Researcher: The target is a TIGR04540 family protein from Tissierellia: MITYYKNQIDLANSLKNIIDKYWAMEVDEEEFIKYLKQVAEKNKDLLYKEGDYTTTVRQKLGVKRLGLLTKILENS

The starting binder is a nanobody: EVQLQASGGGLVQAGGSLRLSCAASRSISDFVAMGWYRQAPGKQRELVASIAYPGSTNYPDSVKGRFAISRDNAENTVYLQMNSLKPEDTAVYYCNTRVFREGDFWGQGTQVTVSS

Predicted complex (target, then binder):
Amino acid sequence: MITYYKNQIDLANSLKNIIDKYWAMEVDEEEFIKYLKQVAEKNKDLLYKEGDYTTTVRQKLGVKRLGLLTKILENS
Amino acid sequence: EVQLQASGGGLVQAGGSLRLSCAASRSISDFVAMGWYRQAPGKQRELVASIAYPGSTNYPDSVKGRFAISRDNAENTVYLQMNSLKPEDTAVYYCNTRVFREGDFWGQGTQVTVSS
């Protein structure tokens, strides 16, 4: 799976897609957590602006997906 | 640890309906997903319905439009409404859940038999 993205939209769509697959039980939890942590680490400039998620990421993911992403990233 | 109790199976004529229940031993509001699987003798177990944390549902084509999964967080229970039943729906039905960082848990099966 791709872990480095060119822009915020591609990053956000990828995060949305993998979270939806996790909720559908289509991806192993350990692999899912590893992937999210890798993507967040490699794409900090697209994921964050001034300590917050970028507007694109917030809008594309929504509250529930952002909640899960935050829970996983804080539990590093 | 989550315990799941499946119930509601039985014998029904083709074209009929059944409603299965799966009661959990604790709150289900934080579960990653809950689902129903079925297994007929000599066949592989297959998913027939799932409901994810945010409420989205999934069905294979073989049951889509005939089966509906729902949940009641207040009752810690998930339901499977099975309509327009066919003899090929005959199987043991199992409910399961995935719990974040705790793993997957399975209930005991309930037999569904659909006669011609």

Where do they meet?

Modeller: All structures and binding outcomes here are predictions, with no measurements behind them. Numbering is sequential along each chain, not by an antibody scheme. The site spans target helices and a connecting loop. Binder Val32 in CDR1 lies against target Tyr22 and Trp23, and binder Ala33 against target Met25. CDR2's Ala52, Tyr53 and Pro54 gather around target Trp23. In CDR3, Arg98 meets target Tyr22, Met25 and Val27, Phe100 rests on target Lys71 and Ile72, and the Arg101 backbone hydrogen-bonds to target Glu29.

Researcher: What does Tyr53Ile + Asn58Tyr + Phe100Met do to the binder?

Modeller: Predicted binding is greatly reduced. The mutant replaces two aromatic rings, one against target Trp23 and Lys64, the other against target Lys71 and Ile72. No reliable complex emerges, and no single substitution can be blamed.

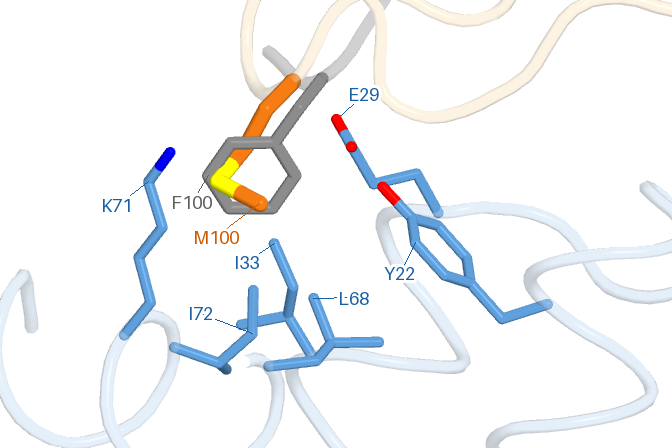
Phe100Met, with the old side chain gray, the new one orange, and target residues including Lys71 and Ile72 blue. In every panel, a dashed line is a polar contact in that particular model; some don't hold up in repeat predictions, and the text doesn't count them.

Researcher: And Phe100Ser alone?

Modeller: It is computed to be strongly unfavorable, and the binder has no dependable placement. In this background, a small polar serine probably cannot replace the ring's nonpolar contact with target Lys71 and Ile72.

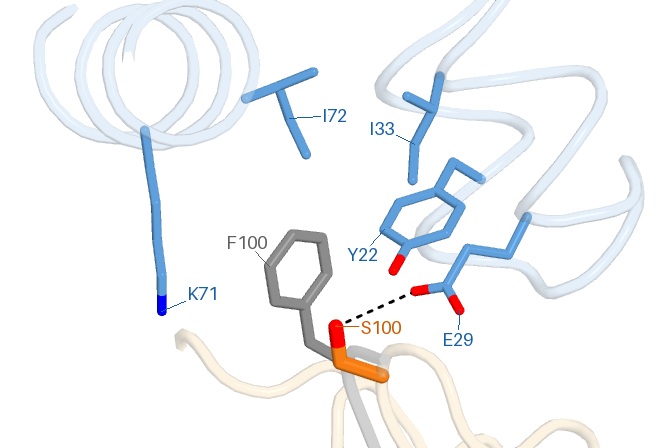
Phe100Ser with target Tyr22, Glu29, Ile33, Lys71 and Ile72.

Researcher: What about Val32Ala + Ser50Arg + Phe100Arg?

Modeller: The calculation heavily disfavors it. It trims the side chain against target Tyr22 and Trp23 and adds two positive charges, one where the ring met target Lys71. Lost packing or repulsion could contribute, but the new contacts are uncertain.

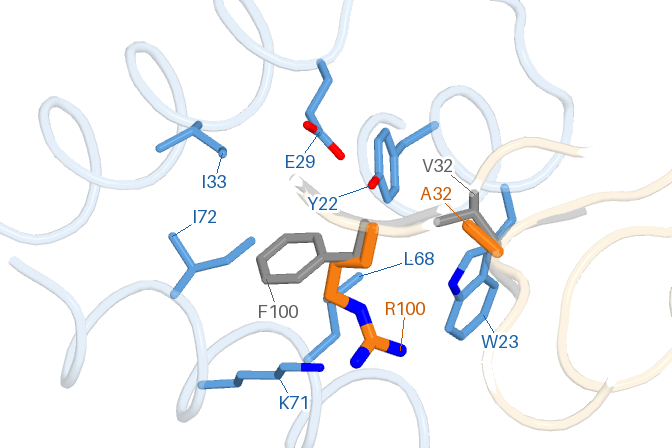
Phe100Arg and Val32Ala overlaid on the earlier pose, with target residues including Tyr22, Trp23 and Lys71.

Researcher: How does Ser50Lys + Pro54Glu + Phe100Leu fare?

Modeller: It is predicted to impair binding severely, with no trustworthy pose. CDR2 gains two charged residues and loses the proline against target Trp23, while CDR3 loses its ring at 100. These effects cannot be separated.

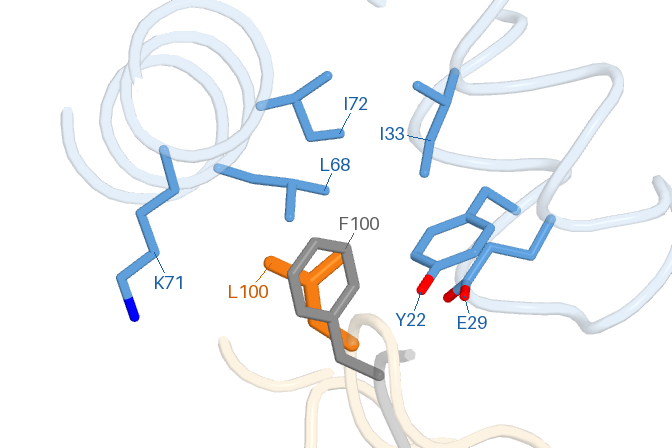
Phe100Leu with target residues including Leu68, Lys71 and Ile72.

Researcher: What happens with Asn58Leu, in CDR2?

Modeller: Predicted binding is essentially unchanged. The asparagine has no persistent partner, and leucine only grazes target Ala24 and Glu26, probably burying little surface. The starting design remains the running best.

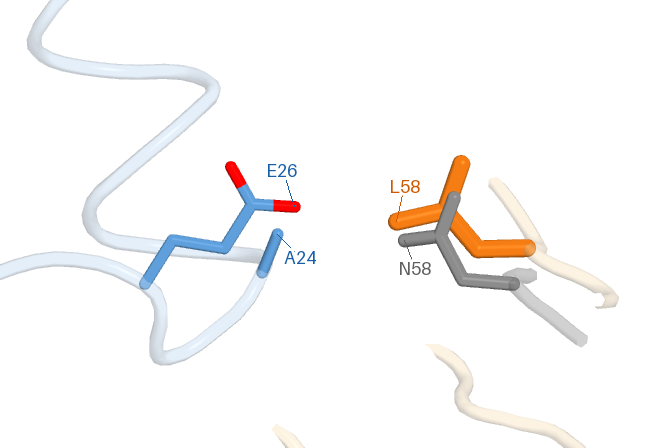
Asn58Leu with target Ala24 and Glu26.

Researcher: And Val32Met + Tyr53Met + Pro54His?

Modeller: This mutant is computed to be very unfavorable. All three original residues touch target Trp23, so changing them together may spoil the fit around its indole ring, though there is no reliable complex to inspect.

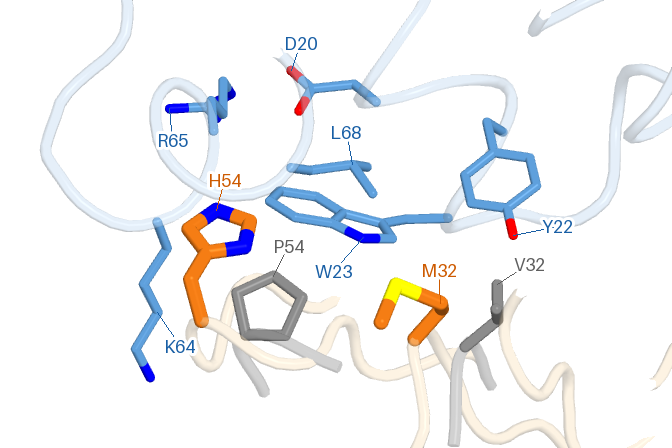
Val32Met and Pro54His with target residues including Tyr22, Trp23 and Lys64.

Researcher: What does Val32Gln do?

Modeller: It is predicted to improve binding and becomes the running best. Glutamine keeps valine's contacts with target Tyr22 and Trp23, reaches target Leu68, and hydrogen-bonds to that tryptophan. Its longer chain and amide tip seem to suit a ring offering both packing surface and a polar group. Elsewhere, binder Ala33 gains contact with target Trp23, binder Asn96 meets target Met25, and binder Arg98 bonds to the target's Tyr22 backbone.

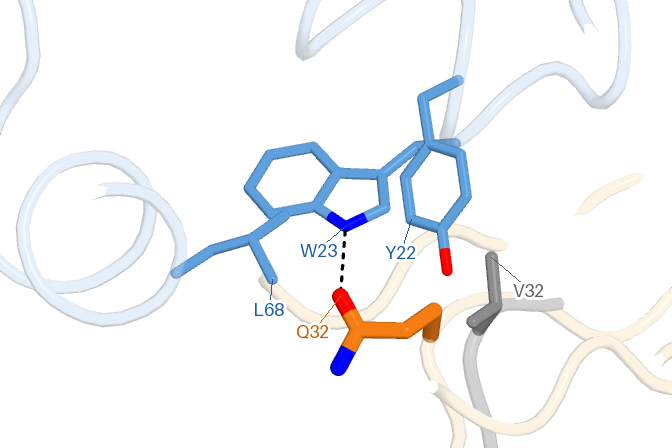
Val32Gln with target Tyr22, Trp23 and Leu68.

Researcher: On that background, what about Gly35Met + Tyr53Leu + Thr97Ile?

Modeller: Predicted binding is sharply reduced, and the pose becomes uncertain. Binder Gly35 and Thr97 only brush target Met25, and larger residues might crowd this area. The tyrosine against target Trp23 and Lys64 also goes, so the cause is unresolved.

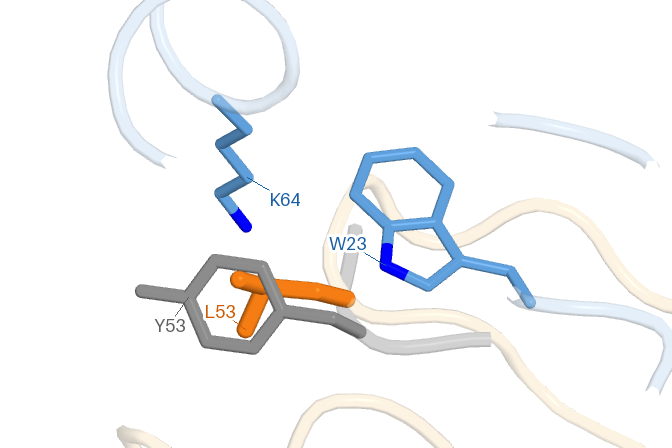
Tyr53Leu with target Trp23 and Lys64.

Researcher: And Met34Val, in CDR1?

Modeller: It is disfavored by the calculation. Either residue makes only glancing contact with target Met25, so the interface does not explain the loss.

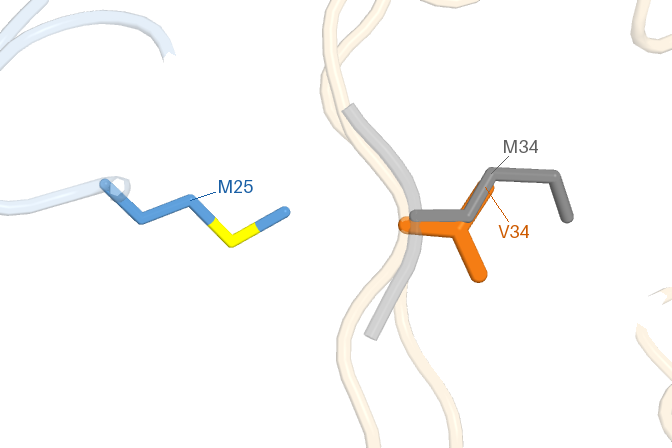
Met34Val with target Met25.

Researcher: How does Tyr53Asn + Asn96Val + Phe100Ala fare?

Modeller: It is computed to be favorable, and all three substitutions join the running best. Binder Asn53 exchanges packing against target Trp23 and Lys64 for a hydrogen bond to that lysine. In CDR3, Val96 offers target Met25 a nonpolar partner, plausibly a better match than asparagine. Binder Ala100 still touches target Lys71 but gives up target Leu68 and Ile72. Both rings are dispensable in this combination, although the gain cannot be assigned to one change.

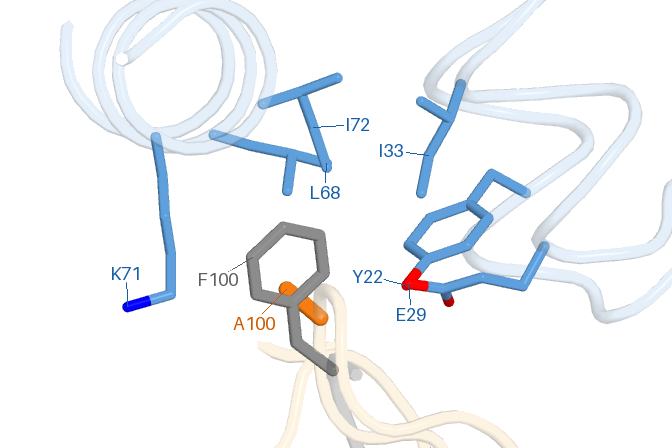
Phe100Ala with target residues including Leu68, Lys71 and Ile72.

Researcher: What about Ala52Pro + Asn53Thr + Pro54Glu?

Modeller: It is predicted to impair binding greatly. This stretch of CDR2 loses its hold on target Trp23 and Lys64, and binder Ala100 leaves target Lys71. Moving a proline may reshape the loop, but that effect is not isolated.

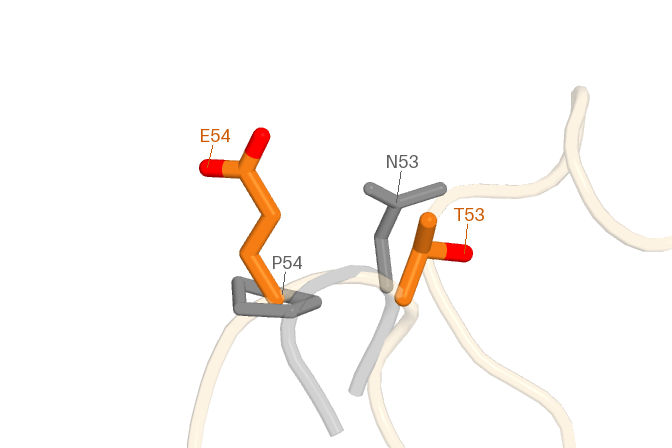
Pro54Glu and Asn53Thr, with the earlier binder overlaid on the mutant's pose.

Researcher: And Arg101Lys, in CDR3?

Modeller: The calculation strongly disfavors it, despite the conserved charge. Arginine lies against target Ile72 and bonds through its backbone to target Glu29, whereas the lysine's backbone bonds to target Lys71 in a shifted pose. Binder Gln32 now rests against target Trp23 but loses its hydrogen bond there and its contacts with target Tyr22 and Leu68. New contacts from binder Tyr37 to target Asp28 and binder Ser50 to target Met25 apparently do not compensate.

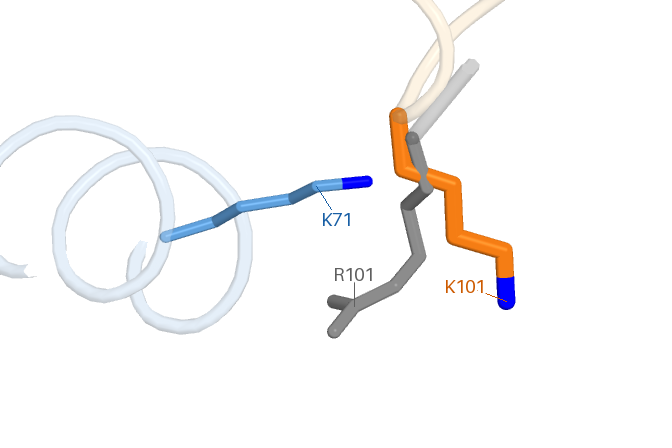
Arg101Lys with target Lys71, the earlier binder overlaid on the mutant's pose.

Researcher: What does the reversion Gln32Val do?

Modeller: Predicted binding is much reduced. Valine touches target Tyr22 and Trp23 but loses the hydrogen bonds to that tryptophan and the reach to target Leu68. Binder Ala33 also leaves target Trp23, and binder Asn53 releases target Lys64, suggesting that glutamine helps seat both loops.

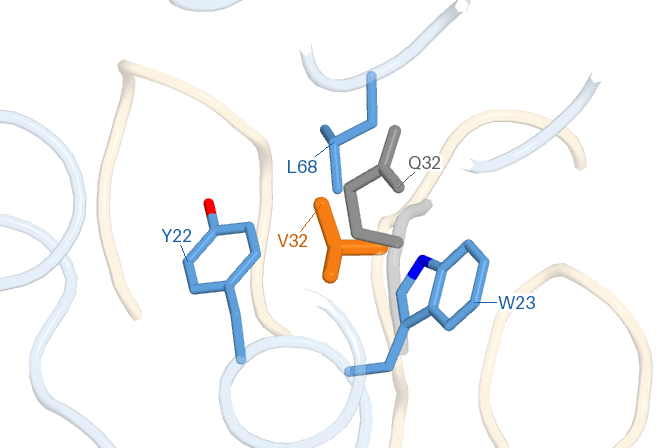
Gln32Val with target Tyr22, Trp23 and Leu68.

Researcher: And Asn58Ser?

Modeller: It is computed to be about neutral and is not kept. Serine loses asparagine's faint contact with target Ala24 and Glu26, which seems to contribute little here.

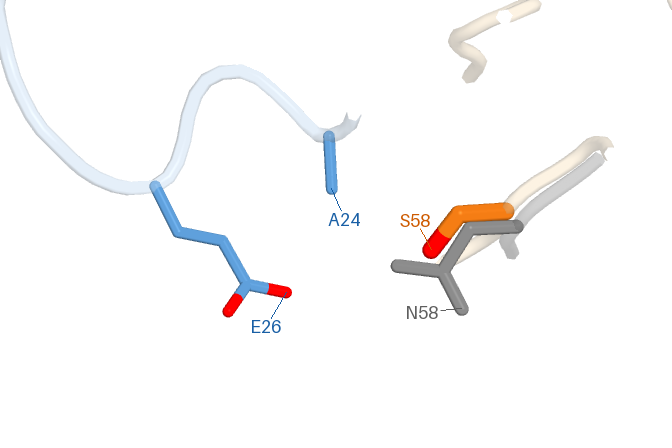
Asn58Ser with target Ala24 and Glu26.

Researcher: What happens with Val96Pro?

Modeller: It is predicted to impair binding drastically, leaving no credible pose. Valine sits against target Met25. Proline is also nonpolar, but it constrains the backbone and lacks an amide hydrogen, so it may distort the base of CDR3.

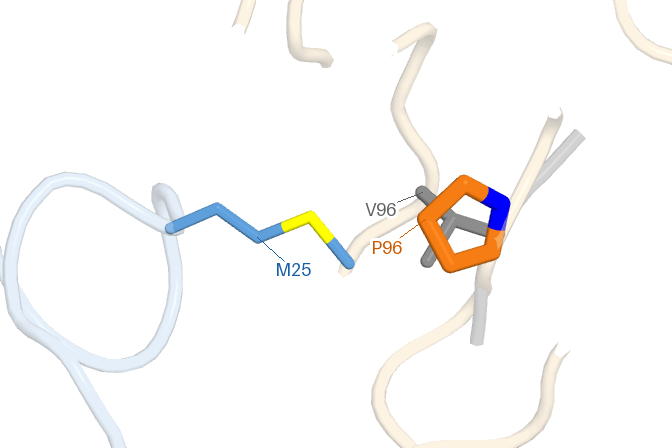
Val96Pro with target Met25.

Researcher: How about Asn53Thr + Arg101Lys + Glu102Arg?

Modeller: Predicted binding is improved, making this the running best. Binder Thr53 trades the bond to target Lys64 for packing against target Trp23. Binder Lys101 keeps the links to target Glu29 and Ile72, lies along target Lys71, and bonds to the backbone of target Lys71 and Glu74. Binder Arg102 forms a backbone hydrogen bond to target Glu29, which glutamate only skimmed, perhaps because repulsion is relieved. Binder Ser50 gains contacts with target Ala24 and Met25, while binder Pro54 leaves target Lys64. Since Arg101Lys alone is strongly disfavored, its effect appears to depend on the accompanying substitutions.

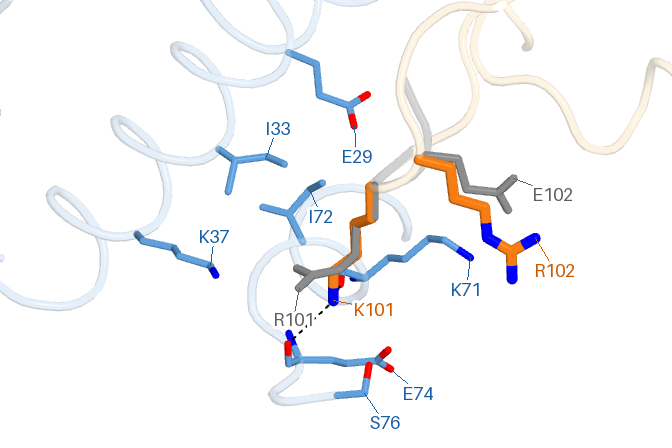
Arg101Lys and Glu102Arg with target residues including Glu29, Lys71, Ile72 and Glu74.

Researcher: And Gln32Val + Pro54Asn + Ala100Phe?

Modeller: The mutant is computed to be highly unfavorable. Phenylalanine regains target Leu68 and Ile72, and asparagine maintains contact with target Trp23, but glutamine's hydrogen bond disappears. Binder Ala33 leaves that tryptophan, and binder Leu47 and Ser50 leave target Met25. The loss resembles that from Gln32Val alone, though the other substitutions may contribute.

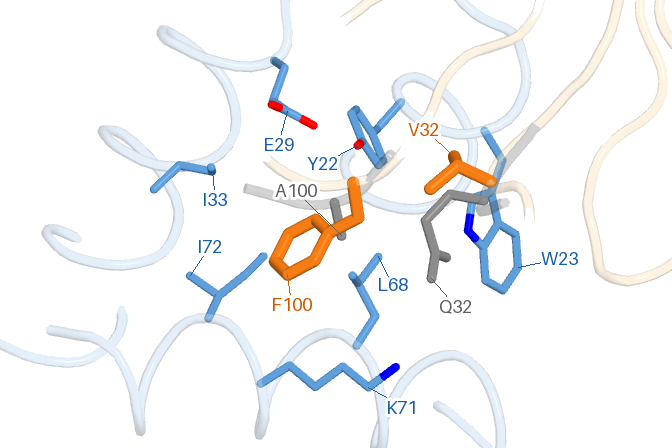
Ala100Phe and Gln32Val with target residues including Trp23, Leu68 and Ile72.

Researcher: What does Gly35Asp + Val96Leu + Gly103Thr do?

Modeller: It is heavily disfavored by the calculation, and no convincing complex forms. It adds charge and bulk near target Met25 and replaces a CDR3 glycine whose backbone bonds to target Glu29. Crowding or backbone strain could be responsible.

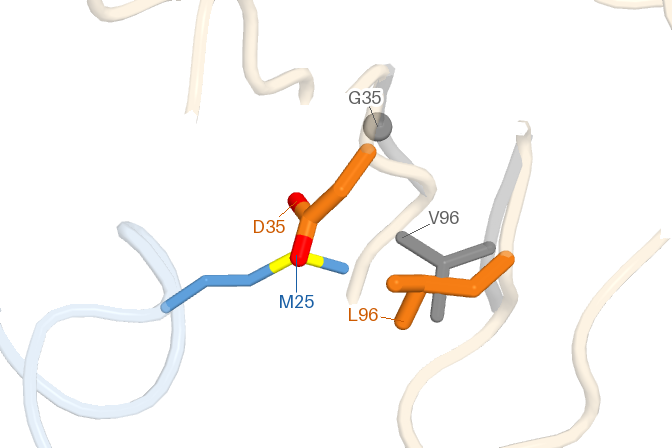
Val96Leu and Gly35Asp overlaid on the earlier pose, with target Met25.

Researcher: Which design is best overall?

Modeller: It carries Val32Gln + Tyr53Thr + Asn96Val + Phe100Ala + Arg101Lys + Glu102Arg, with a confidently modelled interface and predicted binding far better than at the start: EVQLQASGGGLVQAGGSLRLSCAASRSISDFQAMGWYRQAPGKQRELVASIATPGSTNYPDSVKGRFAISRDNAENTVYLQMNSLKPEDTAVYYCVTRVAKRGDFWGQGTQVTVSS

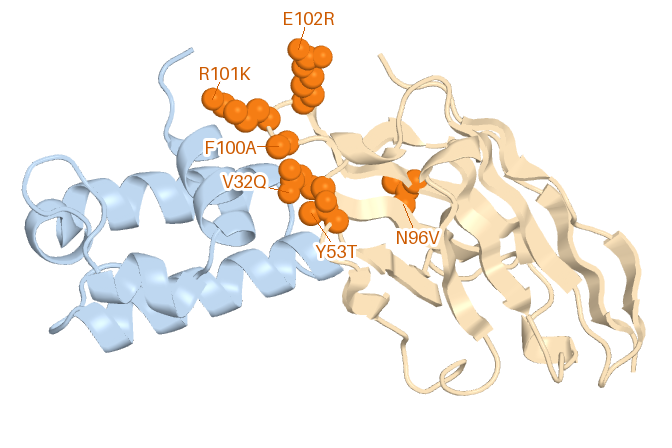
The whole final complex, target pale blue and binder pale orange, with side chains that differ from the start as orange spheres.

Researcher: What does this target want from a binder?

Modeller: The predictions favor close packing around target Trp23 and Met25, supported by hydrogen bonds. The clearest preference is binder Gln32, which both packs and bonds. Compact binder residues Ala33, Ala52, Thr53 and Pro54 surround the tryptophan. Nonpolar binder Val96 and framework Leu47 meet the methionine, as do binder Ser50 and Arg98, whose polar groups can also engage the target's backbone.

In CDR3, the favored combination has a small alanine at 100, lysine at 101 and arginine at 102, with the backbone of 101 to 103 bonding to target Glu29. Those substitutions are supported only in groups. Binder position 58 appears tolerant in the backgrounds tried, although its asparagine finally bonds to target Ala24 and Glu26.

The predictions argue against valine at binder position 32 or 34, proline at 96, serine at 100 in the starting design, and Arg101Lys alone. Mutants replacing binder Gly35 or Pro54 are also disfavored, though always alongside other changes.